# A nanobody against an ArnR1-like winged helix domain

The target is an ArnR1-like winged helix-turn-helix domain-containing protein from Planctomycetia, and the sequence used may be only one domain of it.

Target sequence: MNRLLPKPQRSVLRTFHQYLMEPREMLCFWGAGWDKHHLALEELVEKELLVREKRPGAYSLTKAGFEMMRECERTGA

Starting nanobody (VHH): DVQLVESGGGLVQPGGSLRLSCAASESIVSTSSMAWYRQGPGEQRELVAVIFSRGKIEYADSVKGRFTISRDNAKNMVYLLMSNLRPEDTAVYYCNRLAGSPWGQGTQVTVSS

Predicted structure:
Amino acid sequence: MNRLLPKPQRSVLRTFHQYLMEPREMLCFWGAGWDKHHLALEELVEKELLVREKRPGAYSLTKAGFEMMRECERTGA
Amino acid sequence: DVQLVESGGGLVQPGGSLRLSCAASESIVSTSSMAWYRQGPGEQRELVAVIFSRGKIEYADSVKGRFTISRDNAKNMVYLLMSNLRPEDTAVYYCNRLAGSPWGQGTQVTVSS
């Protein structure tokens, strides 16, 4: 099965999906969640799938990020 | 409803090249993330290449270096240039918006010696 995103990045997008995030809604990462996800969060910002918000640890989906999140859920990845 | 028409498939020998085209019925190519998918015999449809709405491109590892996605916003077209084709690339190829529906009929690519 071909995957465009590495598993850590897909795990972050799944987290956004579990919280029912829409584009521009902030999700905050802290403590163990930050330790687990921070590298993948920044990689997704570099790919323009997330935006790093002004509030520390907060990220939001771009339109493209939301589309990719939905694609990952469609494939079960 | 967006309608998608894939074309350019065919029978080719291993190592050959094909260029697939995707025509969309609405002006969505410039404003949407567009993708190519493929479905081989007995397999689930899988994502092959994405061109995101702002232009960034990602490929599945299995096709990196051999396939090139591109678009022509003025013609509302998306393309997939496939080079150095292998038998495992045999599939029906579909284009769509990322996570989009409905699907077109696809275009068959068969790589066989």
């Amino acid at each position: 099965m071909n995957r465009l995103l590495p598993k850590p990045q897909r795990s972050v997008l799944r987290t956004f999906h579990q919280y029912l995030m829409e584009p521009r809604e902030m999700l905050c990462f802290w403590g163990a969640g930050w330790d687990k996800h921070h590298l993948a969060l920044e990689e997704l910002v570099e790919k323009e799938l997330l935006v790093r918000e002004k509030r520390p640890g907060a990220y939001s989906l771009t339109k493209a990020g939301f589309e990719m999140m939905r694609e990952c859920e469609r494939t079960g990845a | 409803d967006v309608q998608l028409v894939e074309s350019g498939g065919g029978l080719v020998q291993p190592g050959g090249s094909l260029r697939l085209s995707c025509a969309a019925s609405e002006s969505i190519v410039s404003t949407s993330s567009m993708a190519w998918y493929r479905q081989g015999p007995g397999e689930q449809r899988e994502l092959v290449a994405v061109i995101f709405s702002r232009g960034k491109i990602e490929y599945a590892d299995s096709v990196k270096g051999r396939f090139t996605i591109s678009r022509d916003n003025a013609k509302n077209m998306v393309y997939l240039l496939m080079s150095n084709l292998r038998p495992e690339d045999t599939a029906v190829y579909y284009c769509n918006r990322l996570a989009g529906s409905p699907w077109g009929q696809g275009t068959q690519v068969t790589v066989s010696s």

The site spanned the target's N-terminal loop, a mostly charged patch from Glu46 to Leu49, and a helical face including Ala64, Glu67 and Met68. Residues are numbered sequentially along each chain, not by an antibody scheme. All structures and binding changes here were computed, not measured.

## CDR3 and the target helix

Round 1 changed binder Leu98 to Ile. The leucine had rested against target Glu67, Met68 and Glu71. Predicted binding improved, and this became the running best. Ile98 packed against target Ala64 and Met68, and the binder settled differently: its Arg54 reached target Glu46, its Glu58 reached Pro6, and its Asp61 backbone hydrogen-bonded to Asn2. The β-branched side chain may have suited the nonpolar part of the helix, favoring this seating.

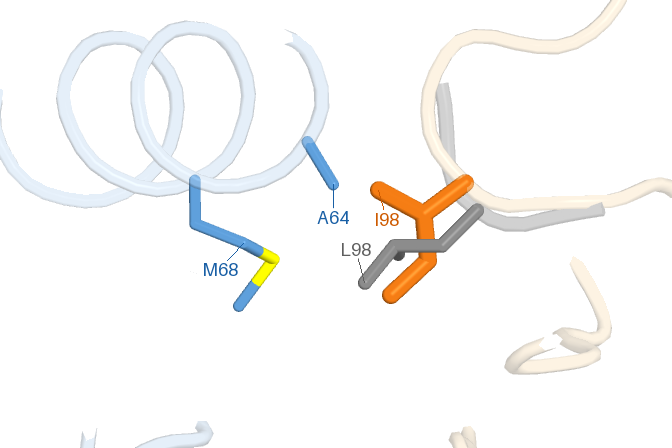
Leu98 to Ile beside target Ala64 and Met68, with the old binder overlaid on the new pose and, as in all close-ups, the old side chain gray, the new orange and the target blue. These views use one predicted model apiece and draw its polar contacts as dashes; only those that persist from model to model count as bonds in the text.

## CDR2 and the patch around target Lys47

Round 2 changed binder Phe52 to Asn, Ser53 to Arg, Arg54 to Thr and Ala99 to His. On the target, Phe52 had covered Lys47 and Leu49, Ser53 had hydrogen-bonded to Glu48, Arg54 had paired with Glu46, and Ala99 had touched Lys63 and Glu67. Modelled binding deteriorated sharply. No reliable pose emerged; losing the ring or the salt bridge could have contributed.

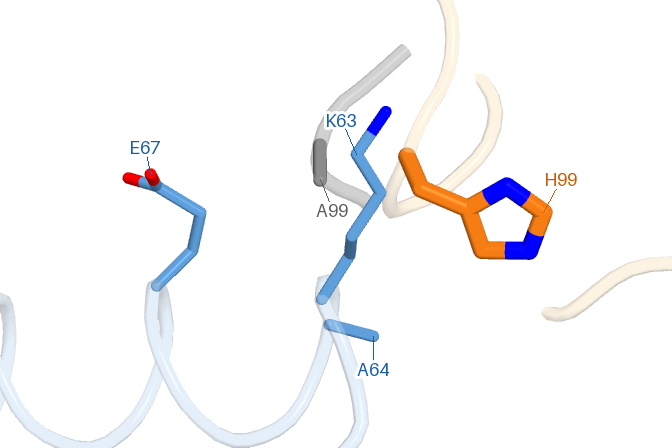
Ala99 to His, overlaid on the earlier pose near target Lys63, Ala64 and Glu67.

Round 3 changed binder Ser33 to Val, Phe52 to Tyr, Ser53 to Asn and Lys56 to Arg. Ser33 and Lys56 had only grazed target Lys47, while Phe52 and Ser53 contacted the Lys47 to Leu49 stretch. The predicted complex was much weaker. Its geometry was uncertain, and no one substitution could be blamed.

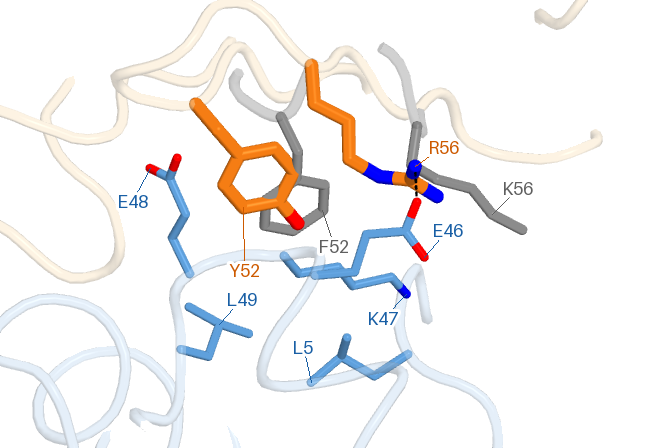
Phe52 to Tyr and Lys56 to Arg near target Leu5 and Glu46 to Leu49.

Round 4 changed only binder Phe52 to Leu, replacing the ring that lay on target Lys47 and Leu49. The prediction was strongly unfavorable, and the binder could not be placed with confidence. Hydrophobicity alone was apparently insufficient: a flat ring probably covered the lysine's aliphatic stem and the neighboring leucine better.

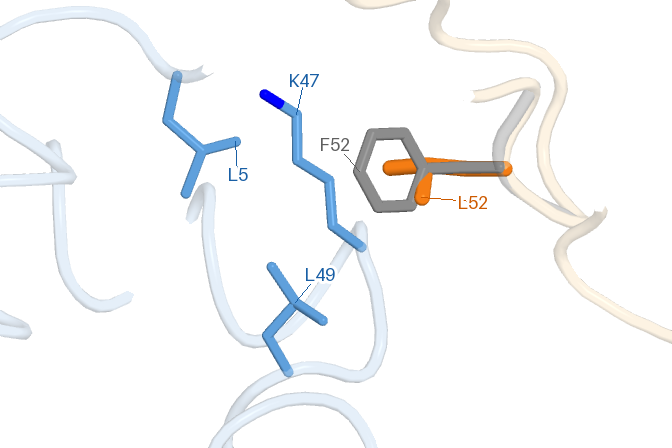
Phe52 to Leu, overlaid on the earlier pose near target Leu5, Lys47 and Leu49.

## The target's N-terminal loop and neighboring contacts

Round 5 changed binder Ser33 to Asn, Glu58 to Asp, Ile98 to Leu and Ala99 to Ser. Glu58 had lain along target Leu4 and Pro6 and formed a salt bridge with Lys47, which Ser33 brushed; Ile98 and Ala99 had sat on the helix. Predicted binding fell steeply, leaving no dependable pose. Aspartate kept the charge but may have lacked glutamate's reach.

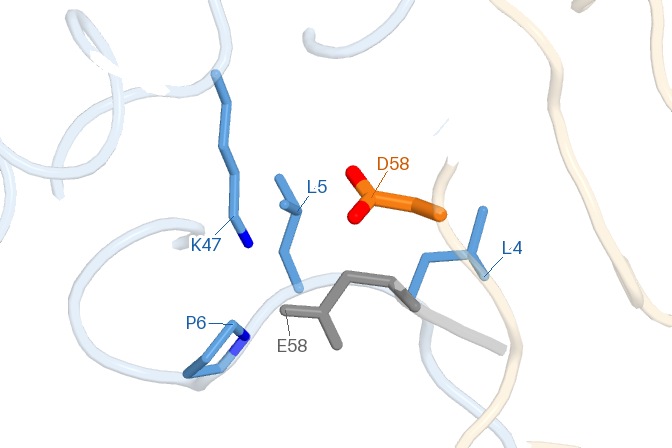
Glu58 to Asp near target Leu4, Leu5, Pro6 and Lys47.

Round 6 changed binder Tyr59 to Ser, at a position only lightly touching target Arg3 and Leu4. Computed binding deteriorated. Serine kept the same faint contacts, so these did not explain the loss.

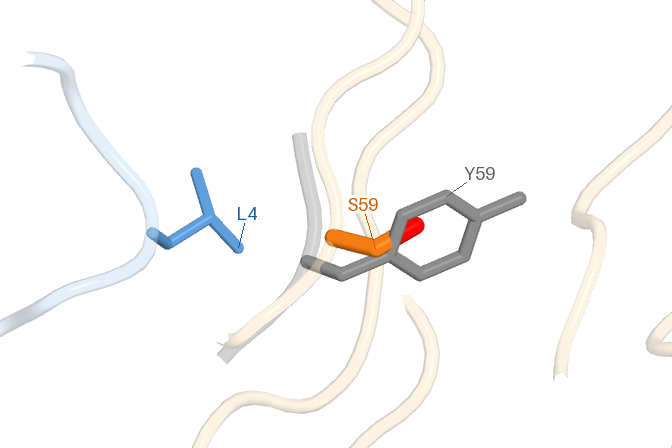
Tyr59 to Ser beside target Leu4.

Round 7 changed binder Ser53 to Ile, Ile57 to Thr, Ile98 to Leu and Ser101 to Gly. Ser53 had hydrogen-bonded to target Glu48 and Ile98 had met Ala64 and Met68; the other two had no stable contact. The modelled complex was weaker. Ile53 leaned on Glu48 without a hydrogen bond, and Leu98 kept the same helix partners. Binder Ala60 gained contact with target Asn2, but the contacts that Arg54, Glu58 and Asp61 had acquired in round 1 disappeared, suggesting that the seating had slipped.

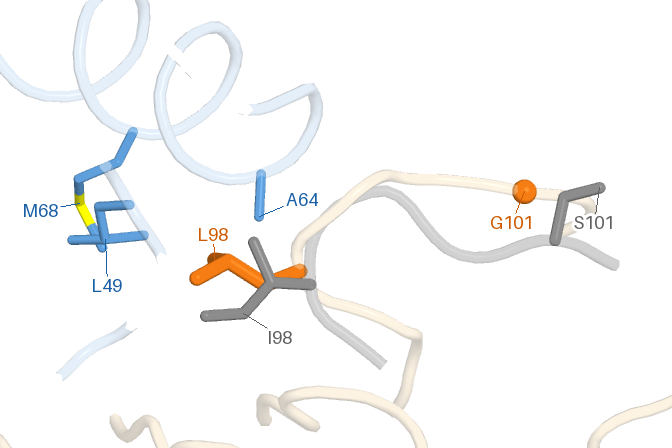
Ile98 to Leu and Ser101 to Gly, with target Leu49, Ala64 and Met68.

Round 8 changed binder Ser33 to Thr, Lys56 to His, Glu58 to Asp and Tyr59 to Arg. Of these, only Glu58 had made firm contacts, with target Leu4, Pro6 and Lys47. The predicted effect was unfavorable, and the pose was unresolved. The shortened acid was again a possible cause, though not an isolated one.

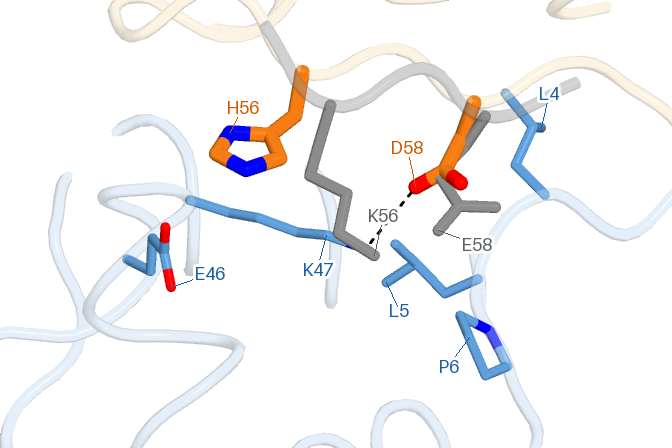
Glu58 to Asp and Lys56 to His near target Leu4 to Pro6, Glu46 and Lys47.

Round 9 changed binder Phe52 to Tyr and Glu58 to Val, both of which had engaged target Lys47. Expected binding was greatly reduced, with no trustworthy placement. Valine could not form the salt bridge, and tyrosine's hydroxyl may have fitted poorly among nonpolar groups.

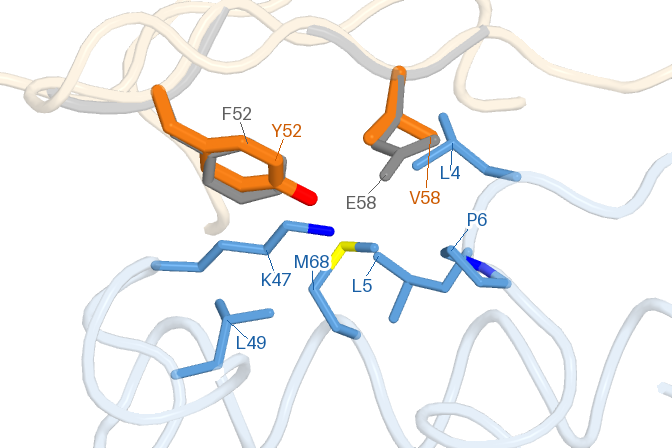
Phe52 to Tyr and Glu58 to Val, overlaid on the earlier pose near target Leu4, Pro6, Lys47 and Leu49.

## Target Glu46, Glu48 and the helix edge

Round 10 changed binder Ser53 to Arg and Ala99 to Gly. The serine had hydrogen-bonded to target Glu48, and the alanine had pressed against Lys63 and Glu67. Predicted binding improved greatly, making this the running best. Arg53 lay against Glu48 and formed a salt bridge with it, while Gly99 only skimmed Glu67. Charge pairing was a plausible gain, although glycine may also have eased the fit against the helix. Arg53 had not been enough to offset the other substitutions in round 2.

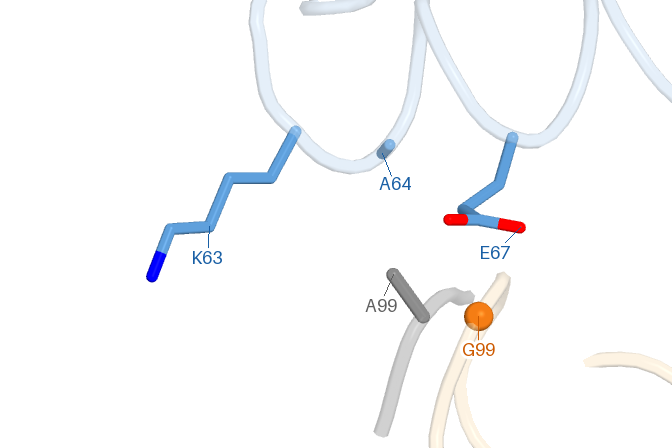
Ala99 to Gly beside target Lys63, Ala64 and Glu67.

Round 11 changed binder Phe52 to Leu, Arg53 to Tyr, Tyr59 to Ser and Ile98 to Asn. These had respectively covered target Lys47 and Leu49, paired with Glu48, grazed Arg3 and Leu4, and packed against Ala64 and Met68. The computed complex was far weaker and had no settled pose. Leu52 and Ser59 had each been detrimental alone, and the other substitutions removed a positive charge and a nonpolar side chain.

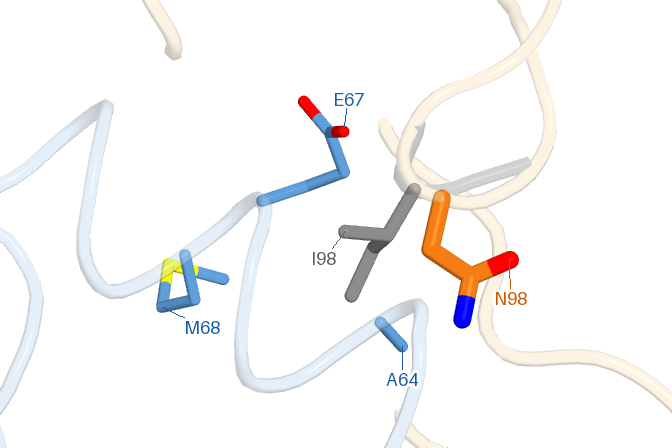
Ile98 to Asn, overlaid on the earlier pose near target Ala64, Glu67 and Met68.

Round 12 changed binder Phe52 to Asp, again replacing the ring over target Lys47 and Leu49. This was predicted to be highly unfavorable, and no credible pose remained. Any attraction to the lysine apparently could not replace the ring's packing, and nearby target glutamates may have repelled the acid.

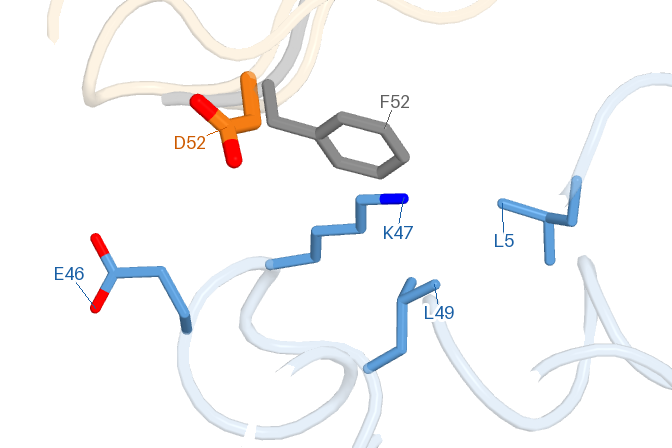
Phe52 to Asp, overlaid on the earlier pose near target Leu5, Glu46, Lys47 and Leu49.

Round 13 changed binder Ser33 to Ala, Arg54 to Lys, Lys56 to Leu and Gly100 to Pro. Ser33 had brushed target Lys47, Arg54 had paired with Glu46 and Glu48, Lys56 had lain against Lys47, and Gly100 had no lasting contact. Modelled binding improved, and all four were carried into the running best. Ala33 made no stable contact, Lys54 kept the Glu46 salt bridge, Leu56 packed against Lys47, and Pro100 reached Glu67. Leucine may have relieved repulsion between lysines and proline may have stiffened CDR3, but neither was tested alone.

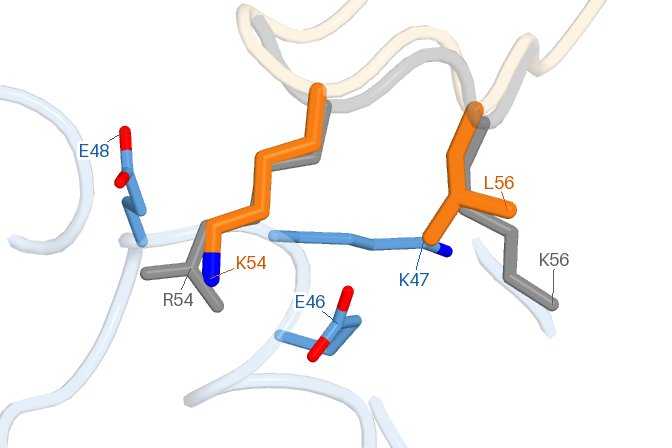
Arg54 to Lys and Lys56 to Leu beside target Glu46, Lys47 and Glu48.

## Packing around target Lys47 and Met68

Round 14 changed binder Phe52 to Trp and Ile98 to Leu. The former had covered target Lys47 and Leu49, the latter Ala64 and Met68. Predicted binding deteriorated severely, without a reliable pose. The larger ring may not have fitted, though the leucine could also have contributed.

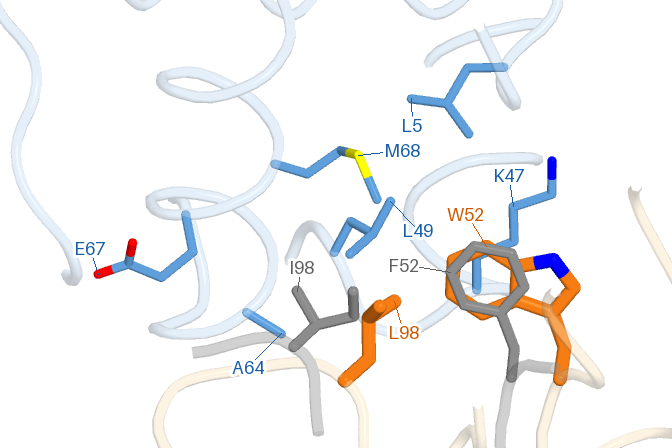
Phe52 to Trp and Ile98 to Leu near target Lys47, Leu49, Ala64 and Met68.

Round 15 changed binder Glu58 to Trp. The glutamate had packed against target Leu4, Pro6 and Lys47 while pairing with the lysine's charge. The modelled complex was much weaker, and its arrangement was uncertain. Extra nonpolar surface apparently could not replace a slender acid able both to pack and to form a salt bridge.

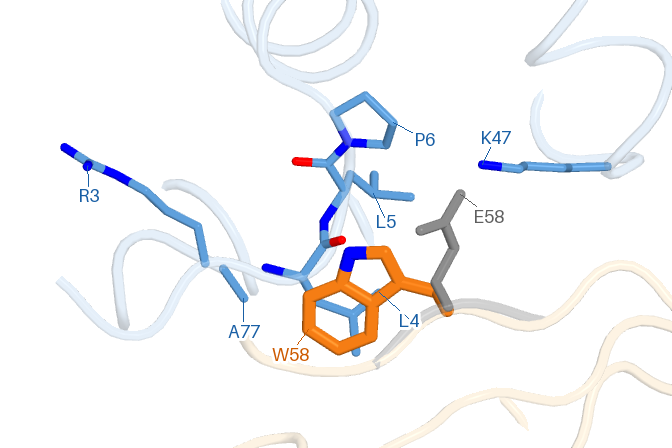
Glu58 to Trp, overlaid on the earlier pose near target Arg3 to Pro6 and Lys47.

Round 16 changed binder Phe52 to Glu and Glu58 to Val, two positions flanking target Lys47. The prediction was strongly unfavorable, with no convincing pose. Moving the acid to position 52 preserved net charge but probably sacrificed both the ring's packing and the original salt bridge.

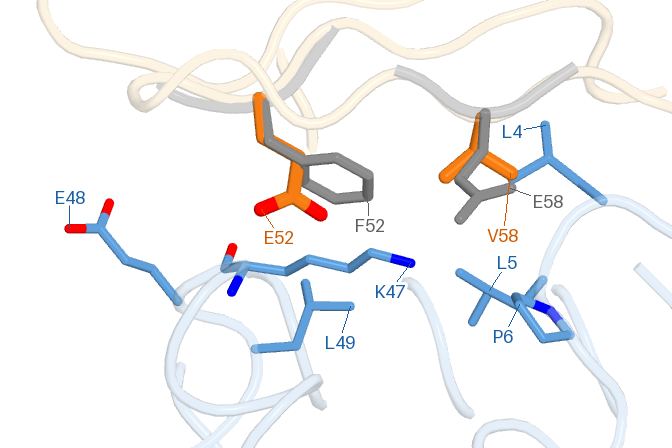
Glu58 to Val and Phe52 to Glu, overlaid on the earlier pose near target Leu4, Pro6, Lys47 and Leu49.

Round 17 changed binder Leu56 to Thr and Ile98 to Thr. They had rested on target Lys47 and on Ala64 and Met68, respectively. Computed binding dropped sharply, and the binder had no well-defined position. Threonine kept the β-branch at 98, but was likely too small or polar at one or both sites.

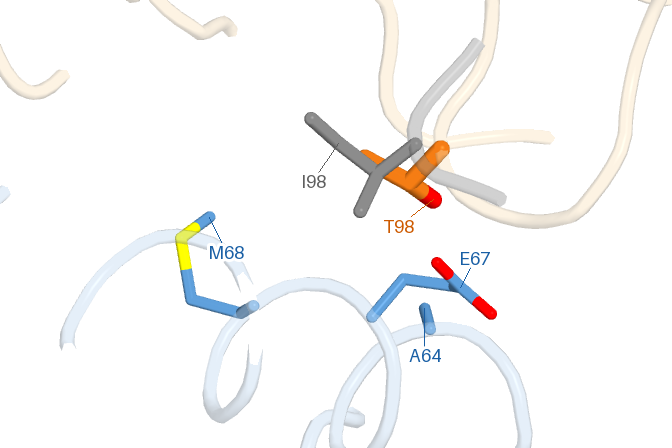
Ile98 to Thr, overlaid on the earlier pose near target Ala64, Glu67 and Met68.

Round 18 changed binder Ala33 to Ser, Lys54 to Arg, Leu56 to Gly and Ile98 to Leu. Ala33 had no steady partner, Lys54 had paired with target Glu46, Leu56 had covered Lys47, and Ile98 had met Ala64 and Met68. Predicted binding deteriorated greatly. Ser33 grazed Lys47, and Arg54 and Leu98 kept their predecessors' partners. Gly56 lost contact, however, and binder Glu58 stopped packing against Lys47, so uncovering that lysine may have been part of the cost.

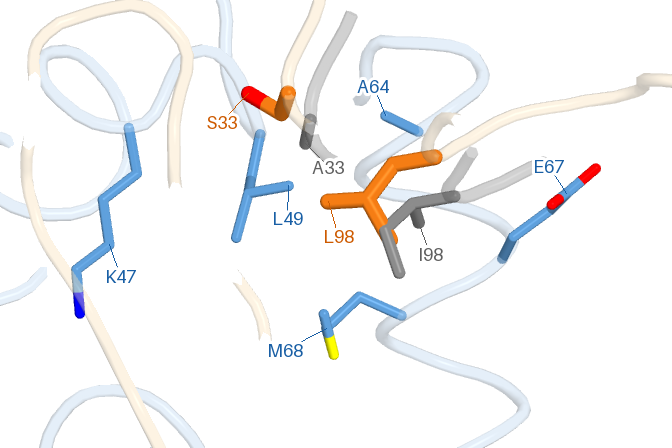
Ile98 to Leu and Ala33 to Ser near target Lys47, Leu49, Ala64 and Met68.

## The complete interface

The best design came from round 13 and differed from the start by Ala33, Arg53, Lys54, Leu56, Ile98, Gly99 and Pro100. It was predicted to bind far better than the starting nanobody, with a confidently modelled interface.

Final sequence: DVQLVESGGGLVQPGGSLRLSCAASESIVSTSAMAWYRQGPGEQRELVAVIFRKGLIEYADSVKGRFTISRDNAKNMVYLLMSNLRPEDTAVYYCNRIGPSPWGQGTQVTVSS

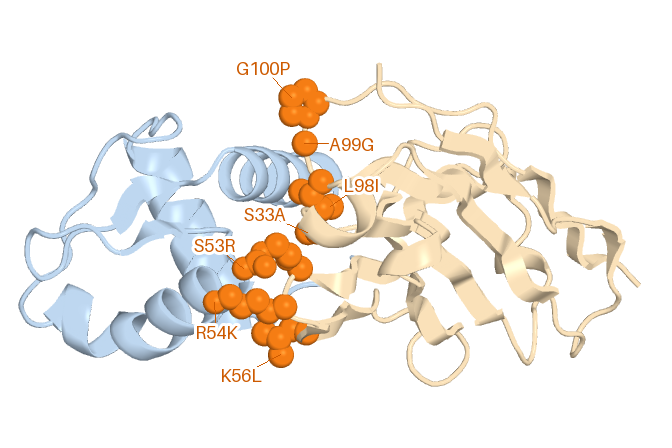
The whole final complex, with the target pale blue, the binder pale orange and side chains that differ from the start as orange spheres.

The predictions favored surrounding target Lys47 with binder Phe52 and Leu56 for packing and Glu58 for its salt bridge and reach to Leu4 and Pro6. Beside these, they favored positive side chains, with Arg53 facing target Glu48 and Lys54 facing Glu46. On the helix, they preferred Ile98 against Ala64 and Met68, followed by Gly99 and Pro100, although those two were only tested alongside other substitutions.

Unchanged residues completed the modelled interface. Binder Leu47 packed against target Leu4, Met68 and Glu71, Val50 met Leu4, and binder Glu46, Asp61 and Ser62 hydrogen-bonded to the target's N-terminal loop.

The predictions argued most clearly against replacing Phe52 or Glu58: every variant that did so fared worse, and single substitutions at either were very costly. They also disfavored trimming Tyr59 to serine and, on evidence from combined substitutions, placing small or polar residues at 56 or 98.